Scientist: The target is a bacterial ribonuclease H: MKSVKLFSDGSCLGNPGAGGWAYILQYGDAIKKASGAEAMTTNNQMELTAAIMGLSALKQPCRVELFTDSEYVVKAISSWLAKWVATDFKGKKNADLWRRYLAAAAPHEIKASWVKGHAGHPQNEECDAMARAAAEAIKG

The starting binder is a nanobody: QLQLVESGGGLVQAGGSLRLSCTASGSTTSMGWFRQGPGKEREFVAYISEWFGDIYYADSVKGRFTISRDNAKNTLYLQMNSLKSEDTAVYYCAAQQGLILAKLVWGKGTRVTVSS

Modelled complex:
Amino acid sequence: MKSVKLFSDGSCLGNPGAGGWAYILQYGDAIKKASGAEAMTTNNQMELTAAIMGLSALKQPCRVELFTDSEYVVKAISSWLAKWVATDFKGKKNADLWRRYLAAAAPHEIKASWVKGHAGHPQNEECDAMARAAAEAIKG
Amino acid sequence: QLQLVESGGGLVQAGGSLRLSCTASGSTTSMGWFRQGPGKEREFVAYISEWFGDIYYADSVKGRFTISRDNAKNTLYLQMNSLKSEDTAVYYCAAQQGLILAKLVWGKGTRVTVSS
Repeated sequence: MKSVKLFSDGSCLGNPGAGGWAYILQYGDAIKKASGAEAMTTNNQMELTAAIMGLSALKQPCRVELFTDSEYVVKAISSWLAKWVATDFKGKKNADLWRRYLAAAAPHEIKASWVKGHAGHPQNEECDAMARAAAEAIKG
Repeated sequence: QLQLVESGGGLVQAGGSLRLSCTASGSTTSMGWFRQGPGKEREFVAYISEWFGDIYYADSVKGRFTISRDNAKNTLYLQMNSLKSEDTAVYYCAAQQGLILAKLVWGKGTRVTVSS
């Protein structure tokens, strides 16, 4: 099973507002980057979408270390999600988006690591720039 | 190539109602309404996201406008009630085709004029 690093970030120019997502997948010297946008969304939706899109880009089961500055994403993956699934997401926002996460994550072994904002990995800083650029572009 | 065709604009007295329609020629993931008043920048009005399952309204229209979508007809609606003179604008339908392309597809707009 390959070990990969997934860096993800979301950006939103309001809450709600124009938003962008970005990821960088890294396996040794191999790098894959992508970004996209949603005209009206929230920061948590973009943060989670970035992770989903990155996981969905993997072509085989991997051991994935996910780096994000989203406490929402890290805490859910590391702790909350098991209980949310057991209760069918009763009273929780983004249930359908989290179900998309579960589908994308199913083949993989995931460890989520929180990245302190301003101290960040260069890859997370790049994801922030890509996500912000995508949000600005769709804002018009 | 996706095309959006708006209809339903016109002249209406303050306090009146109008219903705008927008028919899409193809598949979309999110659709919404934006407007541009005289001498103003284009602004968000209402948006419906199929992917996230959310509906958003600008604060200035909340409680007065209702966005809805008929998937069988591939048509987006904006029901506008309790219209005010500040609602006078060209109303644009906008749509996304997925989450990757950072660009909205725009209709040509339909003019709404609210008279005193």

Where does it sit?

Colleague: Across the target's S35–E38 strand, nearby W21, the loop around M40, and helices carrying Q45, L97 and R100. Every structure and outcome here is a computed prediction, not a measurement. Numbering runs sequentially along each chain, with no antibody scheme. Each step mutates the parent sequence, meaning the best design so far.

Scientist: Is L99H predicted to bind more strongly?

Colleague: No, it is predicted to bind far more weakly. L99, in the binder's CDR3 loop, rests against target E38, and its backbone hydrogen-bonds to target W21 and A37. Histidine yields no reliable placement of the binder, perhaps because a polar ring fits poorly here.

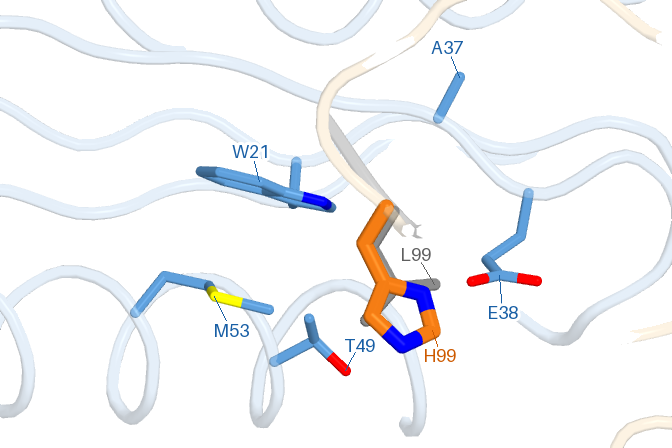
L99H near target W21, A37 and E38, with the old side chain gray, the new one orange and target residues blue. The close-ups each come from a single predicted structure, whose polar contacts are dashed; a bond that most other predictions lack is treated as absent in the text.

Scientist: Is it fair to say A102F outperforms the parent sequence?

Colleague: No, it is predicted to underperform. Alanine at this CDR3 position touches target A134, and phenylalanine also reaches S35 and G36. Despite the added contact, the ring may crowd the strand.

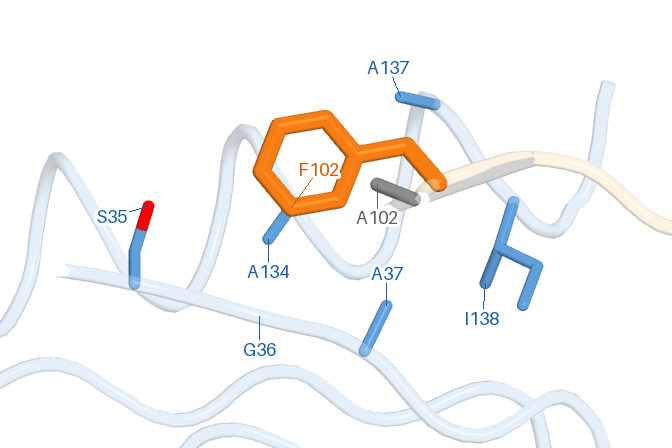
A102F beside target S35, G36 and A134.

Scientist: Does Q96D bind more tightly in the predictions?

Colleague: No, predicted binding is much weaker. Q96, at the start of CDR3, hydrogen-bonds to the target backbone at A37 and A39 and lies against E38 and I138. No dependable complex emerges with aspartate, which is shorter, lacks the amide donor and may repel E38.

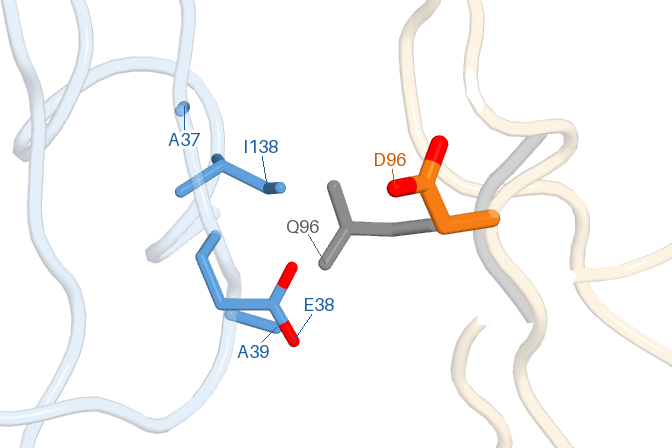
Q96D, overlaid on the earlier design's pose, with target A37, E38, A39 and I138.

Scientist: Would you expect L101N to bind less well?

Colleague: No, better binding is expected, and it joins the parent sequence. This CDR3 leucine has no consistent target contact, whereas asparagine forms a backbone-to-backbone hydrogen bond with target S35. The side chain probably helps indirectly, through the loop's shape.

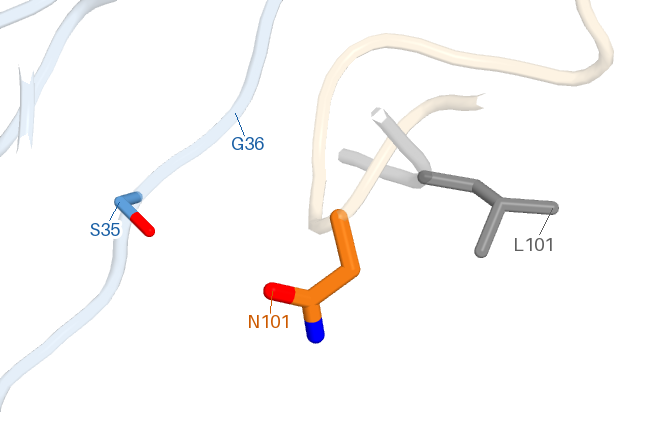
L101N beside target S35 and G36.

Scientist: Does W51Q make this a better binder?

Colleague: No, a worse one by prediction. In CDR2, W51 lies against target L97 and R100. Glutamine keeps the backbone hydrogen bond to R100 but loses that packing. The bonds from binder L99 to target W21 and binder N101 to target S35 also go, suggesting the ring helps seat CDR3.

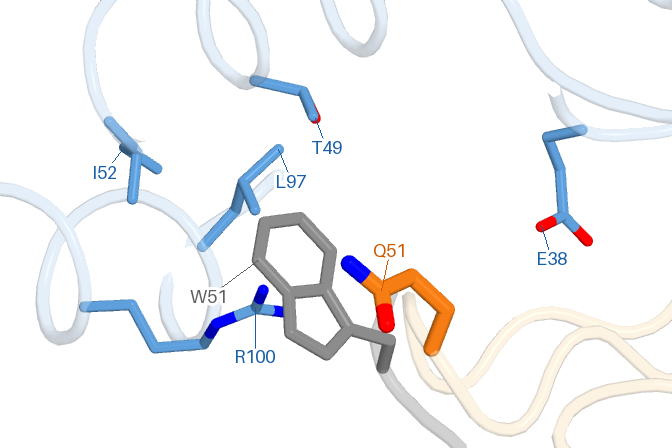
W51Q near target T49, I52, L97 and R100.

Scientist: Is stronger binding predicted for Y56Q?

Colleague: No, it is predicted to be weaker. Y56, just past CDR2, touches target loop residues P16 and M40 and hydrogen-bonds to Q45. Glutamine retains only P16, and binder N101 loses its bond to S35. Tyrosine seems to suit this spot by offering both a broad ring and a polar tip.

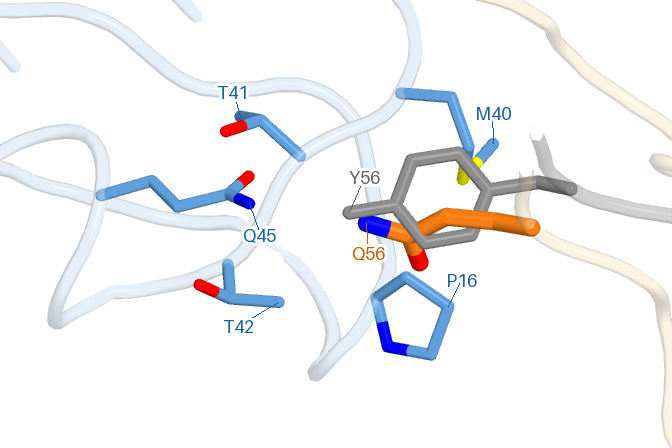
Y56Q with target P16, M40 and Q45.

Scientist: Can we say I100Y outperforms the parent sequence?

Colleague: No, predicted performance is on par, so isoleucine stays. Both residues reach from CDR3 to target W21 and M53. Binder A102 gains a backbone bond to target I138 while N101 loses its bond to S35, and these may offset each other.

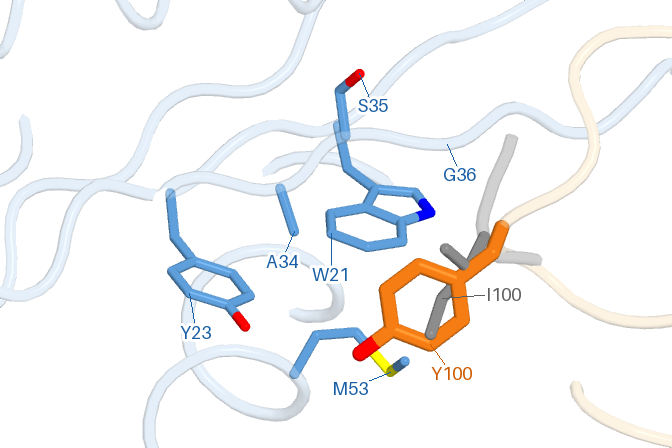
I100Y near target W21, S35 and M53.

Scientist: Is N101S modelled to bind more tightly?

Colleague: No, modelled binding is weaker. Serine loses the backbone bond to target S35 and makes no lasting contact. Since leucine also lacks that bond, asparagine's conformational preferences may matter more than polarity alone.

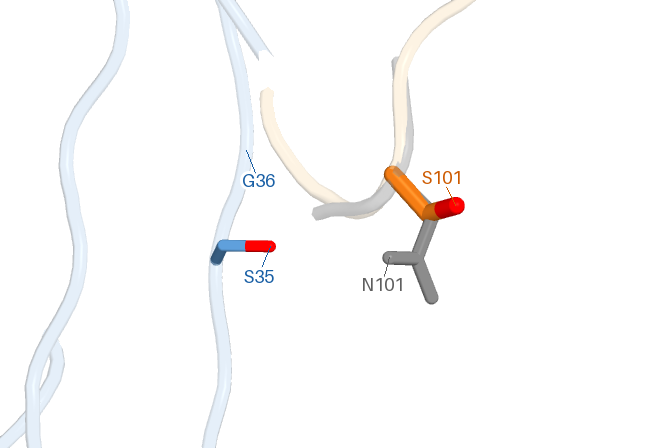
N101S beside target S35 and G36.

Scientist: Is W51E expected to bind less well than the parent sequence?

Colleague: Yes, it is predicted to bind much more weakly. Glutamate forms a salt bridge with target R100, but gives up the backbone bond to it and the packing against L97 and R100. Binder L99 also loses its packing against target W21, and N101 its bond to S35. A charge pair apparently cannot replace the large ring.

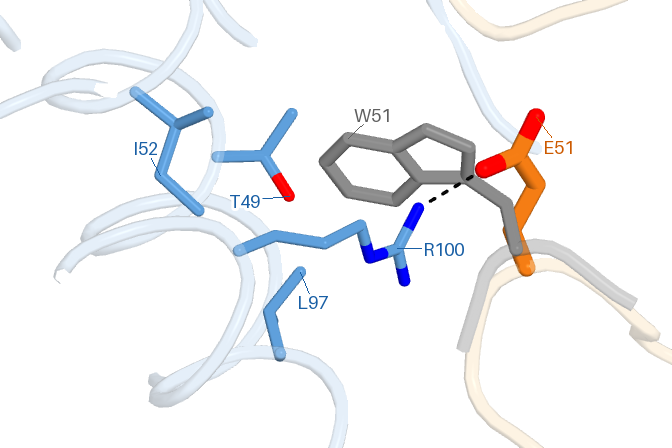
W51E near target L97 and R100.

Scientist: Does Q96I improve the binder?

Colleague: No, it is predicted to worsen it. Isoleucine still touches target E38, but loses I138 and the hydrogen bonds to A37, E38 and A39. Binder L99 also lets go of target W21 and A37. New bonds from binder Y47 to target E38 and A39 do not compensate. Together with Q96D, this suggests glutamine's neutral amide matters.

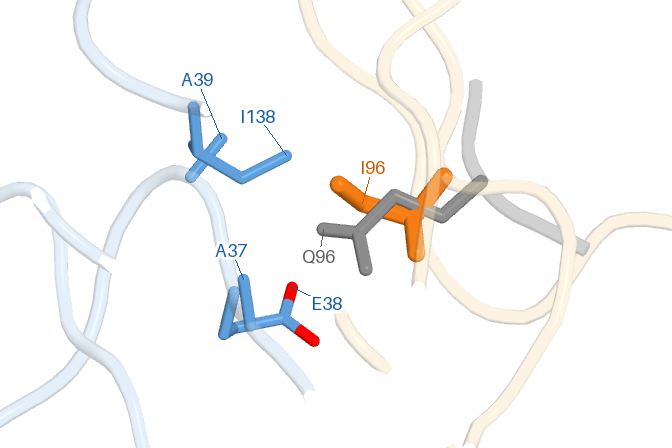
Q96I with target A37, E38, A39 and I138.

Scientist: Is A102P predicted to strengthen binding?

Colleague: No, it is predicted to weaken it. Both residues touch target A37, so the contacts don't explain this. Proline may restrict the CDR3 backbone unfavorably.

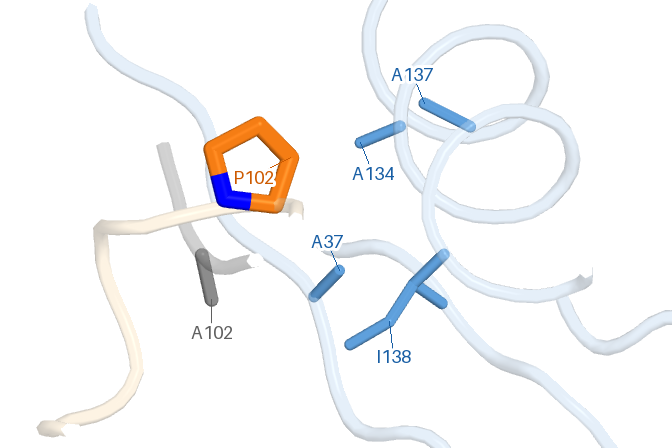
A102P near target A37, A134 and I138.

Scientist: Does I100V outperform the parent sequence?

Colleague: Yes, it is predicted to, and it is carried forward with L101N. Valine, one carbon smaller, keeps target W21 and drops M53, while binder W106 gains contact with target G140. The loop may settle differently, but the contacts offer no clear explanation, and the tolerated tyrosine argues against simple crowding.

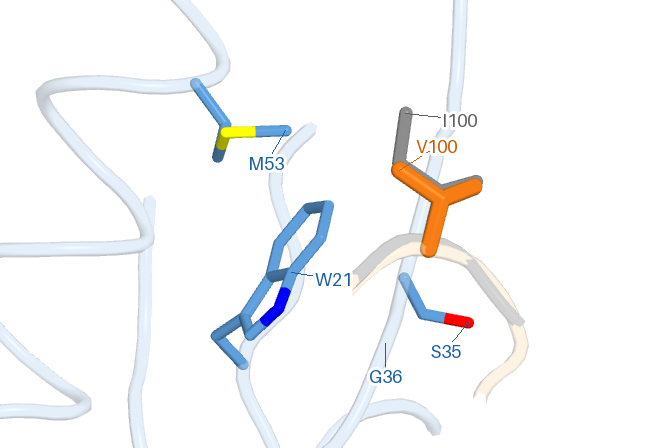
I100V near target W21 and M53.

Scientist: Is binding computed to be tighter with F52S?

Colleague: Yes, it is computed to be tighter, so F52S enters the parent sequence. This CDR2 phenylalanine touches target E38, Q45, M46 and L97, and serine keeps only L97. However, binder W51 gains a hydrogen bond to target T49, binder E50 a backbone bond to target R100, and binder Y47 contact with target E38. The smaller residue may let its neighbors fit better, outweighing the loss of Q96's bond to E38 and the W106 contact.

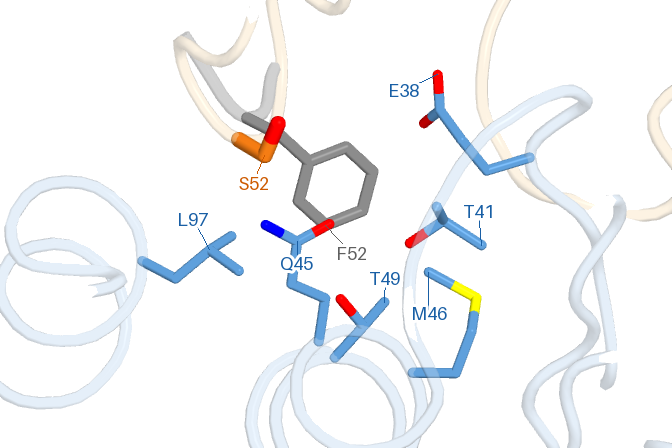
F52S with target E38, Q45, M46 and L97.

Scientist: Should we expect W51T to bind less well?

Colleague: Yes, it is expected to bind far more weakly. W51 now nestles among target T49, I52, M53, L97 and R100. Threonine loses that packing and the T49 bond, keeps the backbone bond to R100 and engages target E38 instead. Other contacts shift, with binder Q96 losing its bond to A39. Again, a smaller polar residue seems unable to fill the space between the helices.

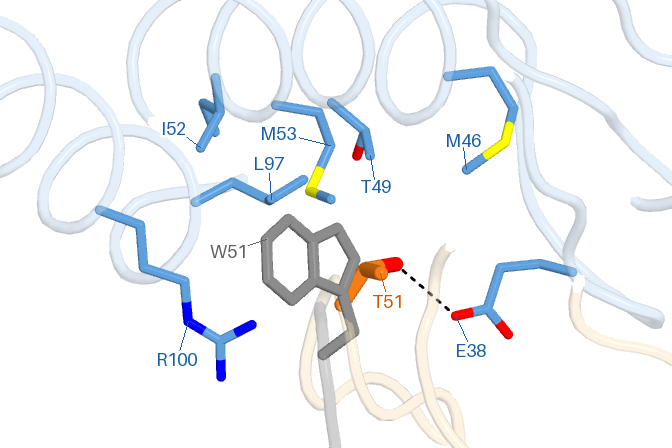
W51T among target E38, T49, I52, M53, L97 and R100.

Scientist: Does E50D make a better binder?

Colleague: No, it is predicted to be no different, so glutamate stays. This CDR2 position bonds to target R100 through its backbone in both versions, which probably explains why shortening the side chain matters little.

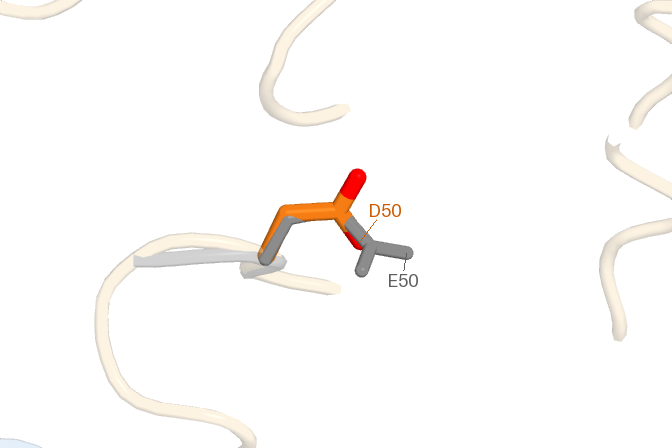
E50D, with no target residue close enough to be drawn.

Scientist: Is Y47L predicted to bind more strongly?

Colleague: No, predicted binding is comparable, and tyrosine is kept. Y47, just before CDR2, touches target E38, A39 and M40, while leucine retains only M40. Binder W51 gains packing against E38 as Q96 loses it, and binder Y56 loses target T41. Hydrophobic contact with M40 may be enough here.

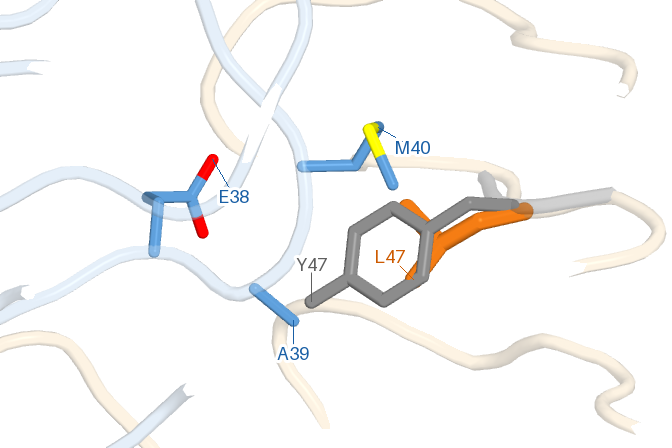
Y47L beside target E38, A39 and M40.

Scientist: Which design is best overall?

Colleague: F52S/I100V/L101N, which has a confidently modelled interface and is predicted to bind far better than the start: QLQLVESGGGLVQAGGSLRLSCTASGSTTSMGWFRQGPGKEREFVAYISEWSGDIYYADSVKGRFTISRDNAKNTLYLQMNSLKSEDTAVYYCAAQQGLVNAKLVWGKGTRVTVSS

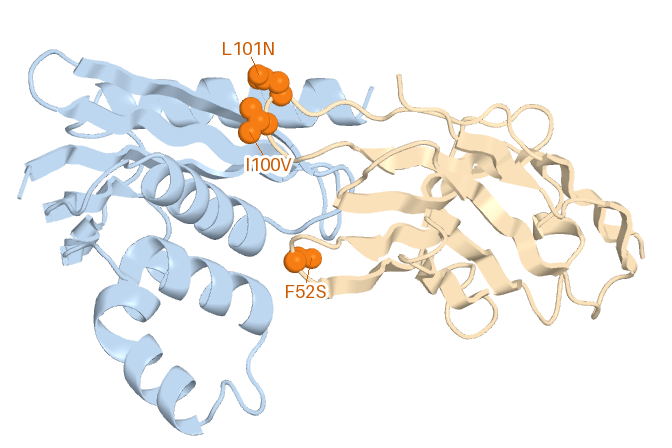
The whole final complex, with the target pale blue, the binder pale orange and the F52S/I100V/L101N side chains as orange spheres.

Scientist: What does this target want from a binder?

Colleague: The predictions favor tryptophan at binder position 51 against the helices, tyrosine at 56 spanning target P16, M40 and Q45, and a CDR3 hydrogen-bonded along the strand. There they prefer glutamine's amide at 96, leucine at 99 and asparagine at 101. They also favor compact residues nearby: serine at 52, valine at 100 and alanine at 102. Position 47 tolerates leucine, and 50 either acidic residue.

They disfavor smaller polar or acidic replacements for W51, glutamine at 56, aspartate or isoleucine at 96, histidine at 99, serine at 101, and a bulky ring or proline at 102. An added contact or salt bridge seems worth less than preserving the aromatic packing and the hydrogen bonds along the strand.